# Designing a minibinder against Shewanella RcsF

Our target is RcsF, a protein of the Rcs stress response system, from Shewanella: MRKYLGMSLMLLVVAGCSNLSFKTNVLENTQRTLYANTVELYTQDEIFRHQYQGLGEVDAVACQTSHHPNFVMPSFESLTKDLKLQTQKKGGNALVLHQCRDSNYAGCISYRECVGYAYAIEE

Our starting design is a minibinder of 68 residues: NNSFHGIQAYARRRKLPEALPKARKIAEDGEKPDDFELIEEGEDDDYIYKTYVDDDGDEYRVYFAKDQ

This is the structural model for those sequences.
């Protein structure tokens, strides 16, 4: 009961303070795309043909916790872009994508993951 | 009441169990945990999102409902 009244007040405050979204997702999304574009997907065999350094496993996951008809799970492509960003942050330029899948995870209505391995390679 | 809808994590799937309660506390109580730093916020057609980074450099995007 008080929770719903507090929710309405918080929504009104957030709506009245729309300037709290002073950071826009447009600029950050552009930077993330640029950084991800410095990393290319390779097969494991292609990696072995270069001088390479392994930088470790990377993974990205998404978890839906409530049934909302308008919520859209991040795509496999979006999660792969996250793996490329993680690779770039490790100083890598190459990603071997092992698996993207939908699966089960406790506390998630829907669960999605991508797993790969980050490399730095010399051309 | 902003409903917590989900989380997108850039890091190890093992961190999801600790991240979910923290995200729920942000949505319910408005309190950011000390080890989360807000680095981005915005909205899409149907939801609000906030992106945090933890002390290990792992990023989490938390989605909230916009509806009333």
């Amino acid at each position: 009961m008080r929770k719903y009244l507090g929710m309405s007040l918080m929504l009104l405050v957030v709506a009245g303070c729309s300037n709290l979204s002073f950071k826009t997702n447009v600029l950050e999304n552009t930077q993330r795309t640029l950084y991800a574009n410095t990393v290319e997907l390779y097969t494991q065999d292609e990696i072995f043909r270069h001088q390479y350094q392994g930088l470790g496993e990377v993974d990205a996951v998404a978890c839906q916790t409530s049934h909302h008809p308008n919520f859209v799970m991040p795509s496999f492509e979006s999660l792969t872009k996250d793996l490329k960003l993680q690779t770039q942050k490790k100083g890598g330029n190459a990603l071997v994508l092992h698996q993207c899948r939908d699966s089960n995870y406790a506390g998630c209505i829907s669960y999605r993951e991508c797993v790969g391995y980050a490399y730095a390679i010399e051309e | 009441n902003n409903s917590f809808h989900g989380i997108q994590a850039y890091a190890r799937r093992r961190k999801l169990p600790e991240a979910l309660p923290k995200a729920r506390k942000i949505a319910e109580d408005g309190e950011k945990p000390d080890d989360f730093e807000l680095i981005e916020e915005g909205e899409d057609d149907d939801y609000i999102y906030k992106t945090y980074v933890d002390d290990d450099g792992d990023e989490y995007r938390v989605y909230f409902a916009k509806d009333q």

The site combines an exposed strand edge with nearby loops and helices. The binder's first strand pairs with the target's backbone along V61, C63 and T65. On one side, the binder's helix lies against target Y105 and Y111. On the other, its sheet faces target F71 and a polar rim that includes N25, E28, R32 and D82.

All the structures and outcomes here are model predictions, so experiments might tell a different story. Each trial starts from the best design so far, which we call the baseline, and every edit is to the binder.

## The polar rim and the binder's N-terminus

Trial 1 is D44->Q, and predicted affinity holds about level. D44, in the binder's second strand, only grazes target N25, and the neutral glutamine finds no steady partner. The pose shifts: binder R13 gains packing on target V61 and binder D46 a hydrogen bond to target N70, while binder Y10 lets go of target R32. We keep the starting design.

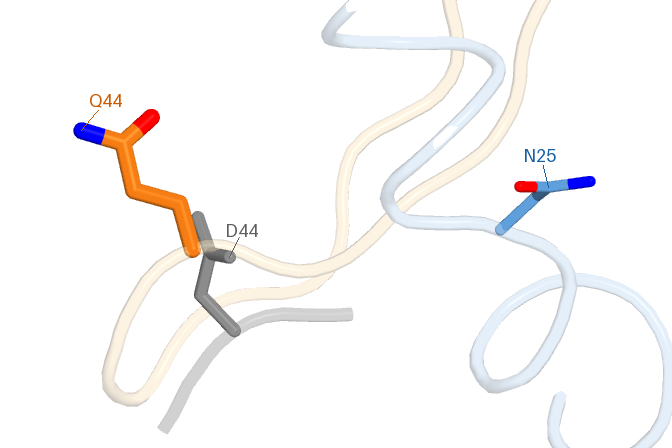
D44->Q beside target N25, with the old side chain in gray, the new one in orange and the target's residues in blue. Each close-up shows one of several predicted models, with close polar atoms joined by dashes; the text follows the consensus of the predictions, so the two can differ.

Trial 2 reverses a charge on the same strand with E40->R, and predicted binding is much the same. The glutamate sits against target E28, acid beside acid. Arginine hydrogen-bonds to target N29 but lies against target R32, which again loses binder Y10. We seem to have traded one repulsion for another, and the baseline stays.

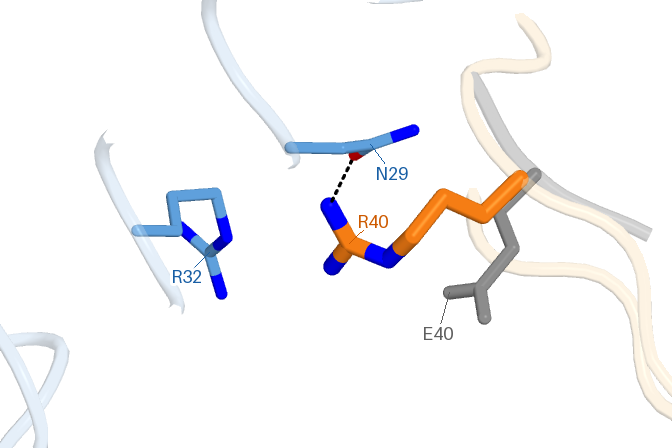
E40->R with target N29 and R32, the old binder laid onto the new pose.

With N2->W in trial 3, predicted affinity hardly moves. Neither residue makes steady contact from this N-terminal loop, and a large aromatic ring presumably has little to offer without a surface to cover. The edit is set aside.

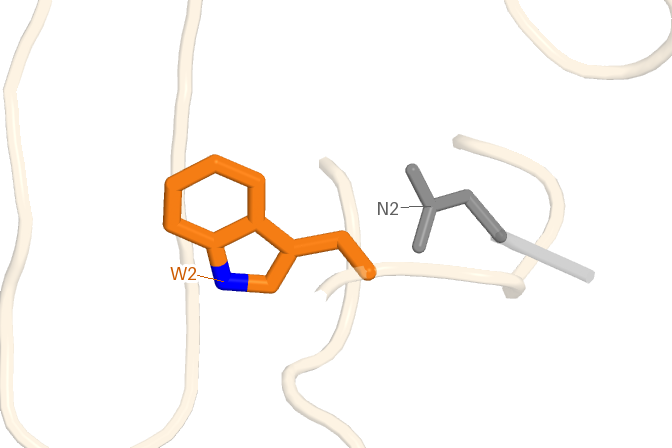
N2->W, the old binder laid onto the new pose, with no target residue near enough to draw.

Trial 4, E40->L, is predicted to bind about as tightly as the baseline. Leucine removes the like-charge pairing and rests on target N25 and E28, while binder Y10 loses its packing on target R32. Since arginine does no better, the repulsion at position 40 probably costs little. E40 remains.

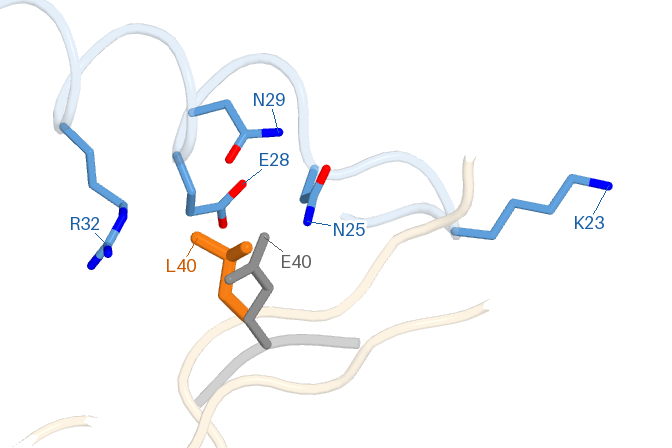
E40->L among target K23, N25, E28, N29 and R32.

Trial 5 combines N1->W, Y49->H and R61->H, for no real change in predicted affinity. Position 1 stays off the target. In the binder's third strand, H49 gives up the tyrosine's faint touch on target N25 and N29. In the fourth, H61 removes a positive charge from beside target R32, which now forms a salt bridge with binder E40 and loses binder Y10. Gains and losses may cancel, and none of these edits is kept.

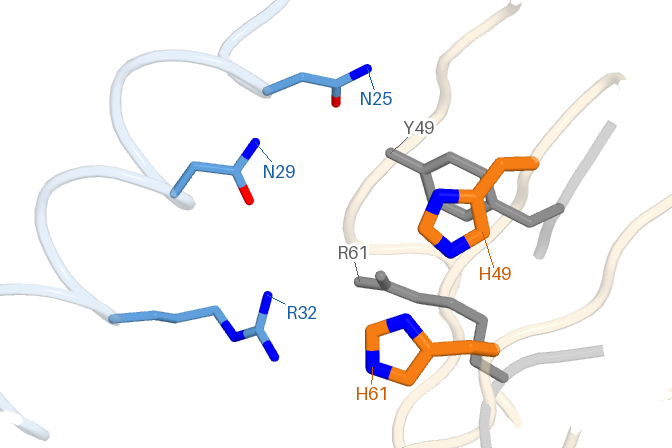
R61->H and Y49->H near target N25, N29 and R32.

## The paired strand and the sheet beside it

In trial 6 we have A9->M, and predicted affinity rises. Alanine already pairs with target V61 through its backbone. Methionine preserves that pairing and also lays its side chain on the valine. The likely benefit is extra nonpolar contact right beside the backbone hydrogen bonds. This design becomes the baseline.

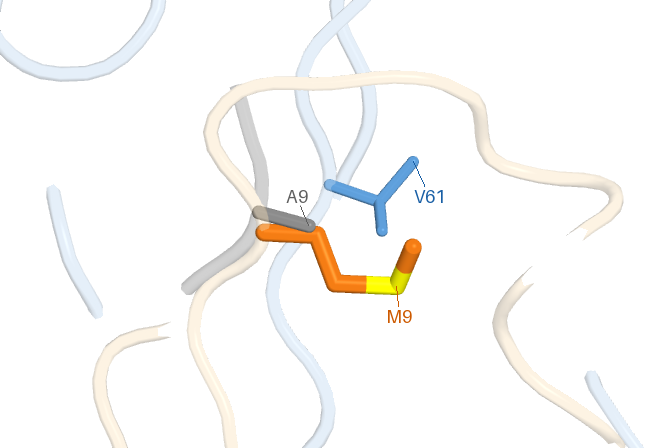
A9->M next to target V61.

Trial 7 brings G42->D, and predicted affinity falls sharply. The glycine, in the binder's second strand, just brushes target N25. With aspartate, the complex can no longer be modelled with confidence, so we have no new contacts to read. There may be too little room for a side chain, or the charge may be unwelcome near target E28. We keep the glycine.

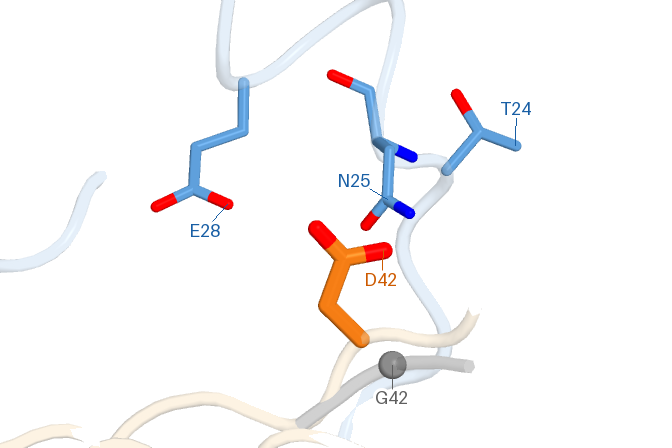
G42->D near target T24, N25 and E28, the variant laid onto the earlier design's pose.

Trial 8, H5->I, leaves predicted affinity roughly where it is. Histidine lies along the target's Q64 to H68 stretch and against F71, with hydrogen bonds to T65 and S66. Isoleucine cannot hydrogen-bond through its side chain, but it pairs its backbone with target T65 and S66 and still packs on H68 and F71. Backbone pairing and bulk apparently suffice here. The baseline is unchanged.

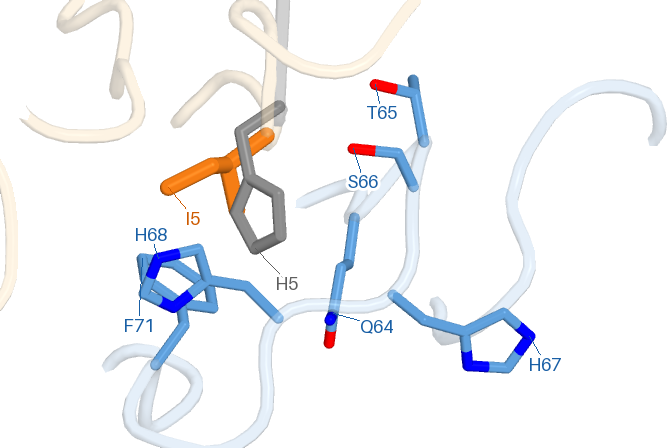
H5->I along target Q64, T65, S66, H67, H68 and F71.

## The helix and the sheet facing the rim

After L16->T in trial 9, the binder is predicted to bind far more weakly. L16 reaches from the binder's helix into a hydrophobic patch formed by target C63, Y105 and Y111. The threonine variant has no reliable pose. A shorter, partly polar side chain would probably fill that patch poorly, and threonine is also less suited to a helix. Leucine stays.

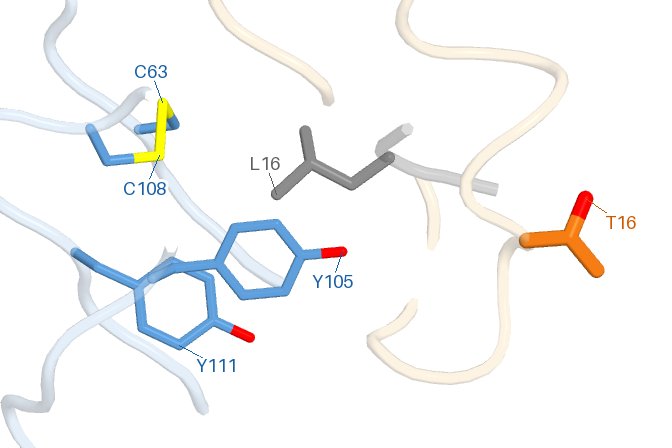
L16->T near target C63, Y105, C108 and Y111, the variant laid onto the earlier design's pose.

Trial 10 is Y10->L, and predicted affinity falls. From the paired strand, tyrosine packs on target R32 and D82 and makes a backbone hydrogen bond to Q86. Leucine retains only the D82 packing. Farther along, binder H5 loses its backbone pairing with target T65 and its hydrogen bond to S66, which suggests that the strand as a whole sits less well. The edit is dropped.

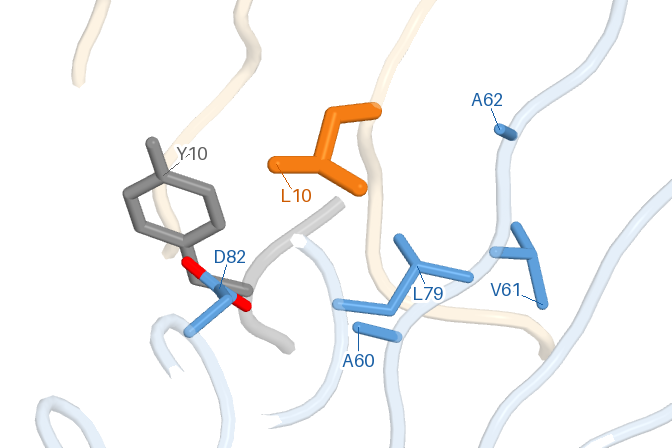
Y10->L with target A60, V61, A62, L79 and D82, the old binder laid onto the new pose.

Y10->M, L20->V and E40->M arrive together in trial 11, and predicted affinity drops steeply. In the baseline, Y10 rests on target R32 and D82, the helix residue L20 on target C63, and E40 on target E28. The variant cannot be placed on the target with any certainty. Shortening L20 might loosen the helix's packing, but we cannot blame any single edit. All are discarded.

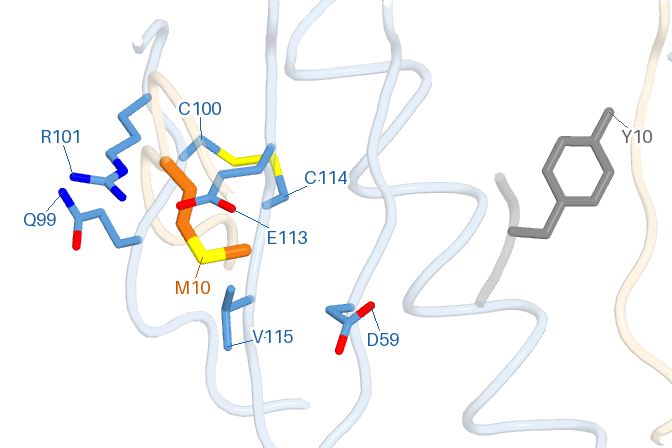
Y10->M with target D59, Q99, C100, R101, E113, C114 and V115, the variant laid onto the earlier design's pose.

Trial 12 makes the conservative edit L38->I, and the design is predicted to bind more weakly. Neither side chain has steady target contact from this spot in the second strand, so direct contacts do not explain it. Yet binder H5 loses hydrogen bonds to target T65 and S66, and binder Q8 its bond to target D82. Perhaps altered packing within the binder disturbs the paired strand. We stay with L38.

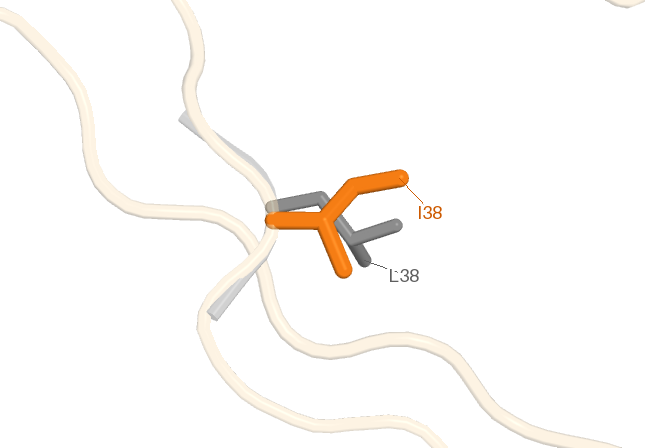
L38->I, the old binder laid onto the new pose, with no target residue within drawing distance.

For E40->P, trial 13, predicted affinity falls. Proline scarcely reaches target E28, and binder Y10 and Y49 lose their respective contacts with target R32 and N25. Arginine and leucine are tolerated here, so the likely trouble is the backbone: proline has no amide hydrogen and tends to distort a strand. The baseline stands.

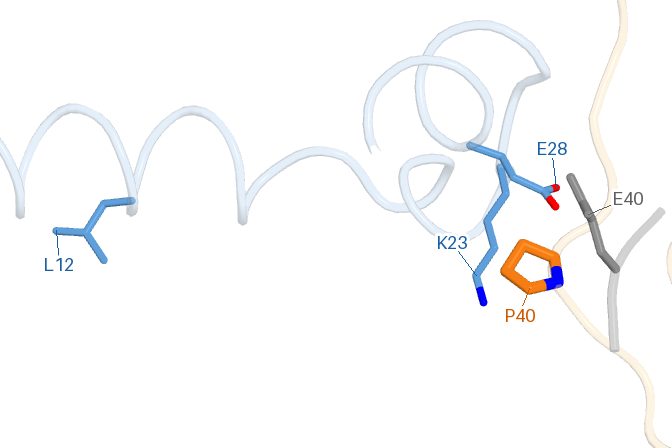
E40->P near target L12, K23 and E28.

## Across the sheet, from target F71 to N25

Trial 14 joins H5->I, Q8->E and D44->Q, and predicted affinity rises sharply. I5 again pairs with target T65 and S66 and packs on H68 and F71, while Q44 stays clear of the target. In the paired strand, E8 keeps the glutamine's packing on target P74 and L79 but swaps a hydrogen bond to D82 for a like-charge approach. Binder R13 also gains packing on target V115.

These contacts do not readily explain so large a gain. H5->I and D44->Q each make little difference alone, but Q8->E has no trial of its own, so the credit goes to the combination. All three edits enter the baseline.

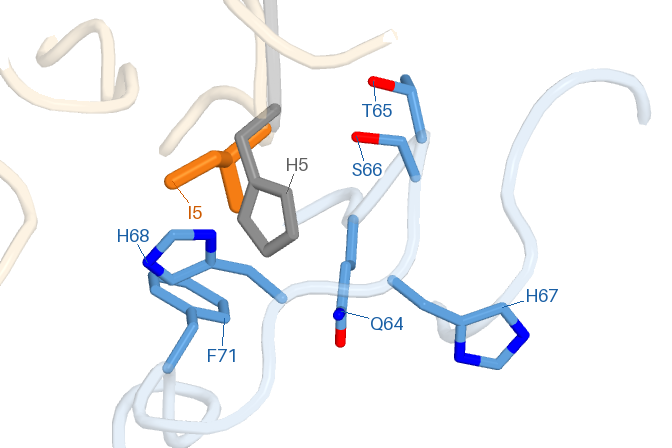
H5->I with target Q64, T65, S66, H67, H68 and F71.

Trial 15, Y49->L, is predicted to bind more weakly. In this baseline, the tyrosine packs on target N25 and hydrogen-bonds to it. Leucine, shorter and without a hydroxyl, does neither, and a new salt bridge from binder R61 to target D82 does not appear to compensate. Histidine is tolerated among the edits of trial 5, but there the tyrosine hardly meets N25, so its value may depend on the pose. We retain Y49.

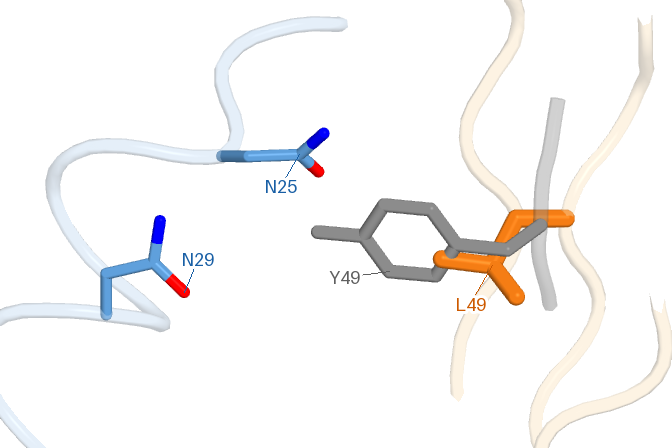
Y49->L beside target N25 and N29.

With Y10->V in trial 16, predicted affinity rises. Tyrosine here hydrogen-bonds to target R32 and D82 and packs on both, as well as on Q86. Valine keeps only the packing on D82 and Q86, so added contact is not the explanation. Its beta-branched side chain favors a strand more than leucine's does and may steady the pairing, although leucine's trial uses a different baseline. V10 is carried forward.

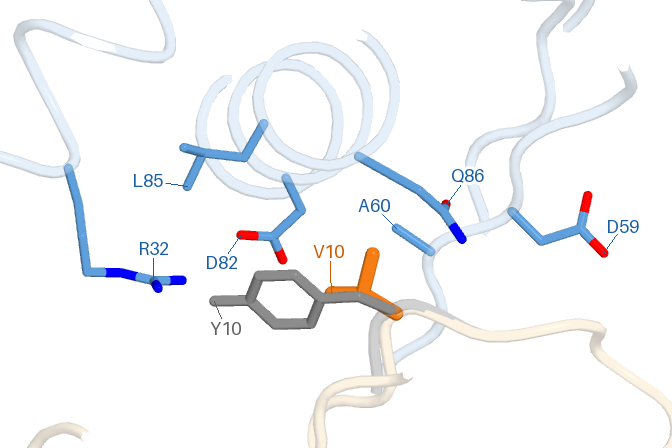
Y10->V among target R32, D59, A60, D82, L85 and Q86.

Trial 17 adds a hydroxyl with F4->Y, and predicted affinity falls a long way. Both residues, in the loop before the paired strand, pack on target T65 and make a backbone hydrogen bond to S66. The losses lie elsewhere: binder R12 with target D59, binder L16 with target C63, and binder D46 with target H68. The local contacts do not show why the effect spreads so far. Phenylalanine stays.

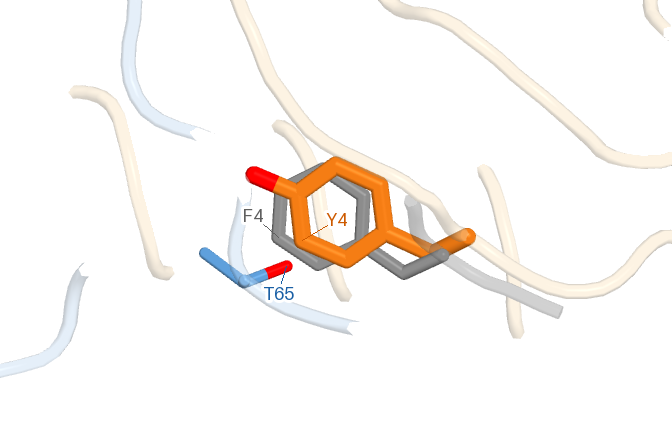
F4->Y next to target T65.

## The whole interface

The best design overall comes from trial 16 and carries H5->I, Q8->E, A9->M, Y10->V and D44->Q. It is predicted to bind far more tightly than the starting design, with a confidently modelled interface.

Its sequence is: NNSFIGIEMVARRRKLPEALPKARKIAEDGEKPDDFELIEEGEQDDYIYKTYVDDDGDEYRVYFAKDQ

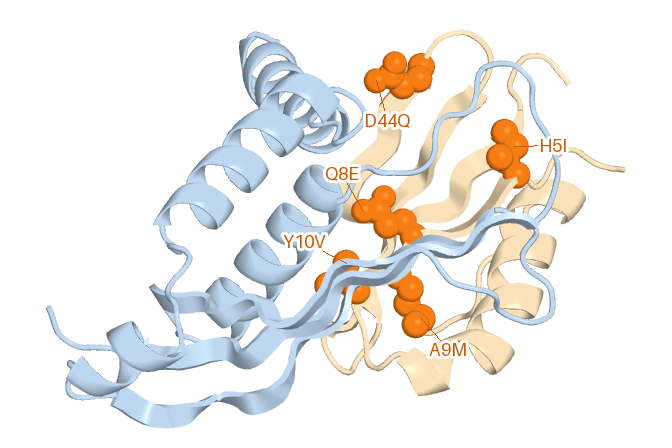
The final complex, with the target in pale blue, the binder in pale orange and the side chains that differ from the start as orange spheres.

So what does RcsF want from a binder? The predictions favor a strand that pairs with the target's backbone from D59 to S66, through binder positions 5, 7, 9 and 11. Along it they favor methionine at 9 to cover target V61, a compact valine at 10 against target D82 and Q86, and enough bulk at 5 to meet target H68 and F71. E8 packs on target P74 and L79, but is supported only in combination with I5 and Q44.

Beside the strand, the modelled interface rests on hydrophobic packing from binder L16, P17 and L20 onto the patch of target C63, Y105 and Y111. Binder R12 and R13 meet the acidic patch of target E57, D59 and E113, and binder E59 pairs with target R32 and K89, though no trial tests those charges.

The predictions also favor keeping F4, L38, G42 and Y49 in the binder. They argue against tyrosine at 4, leucine at 10 or 49, threonine at 16, isoleucine at 38, proline at 40 and aspartate at 42. Added bulk at the N-terminus, or relief of a like-charge pair on the rim, brings no clear predicted gain.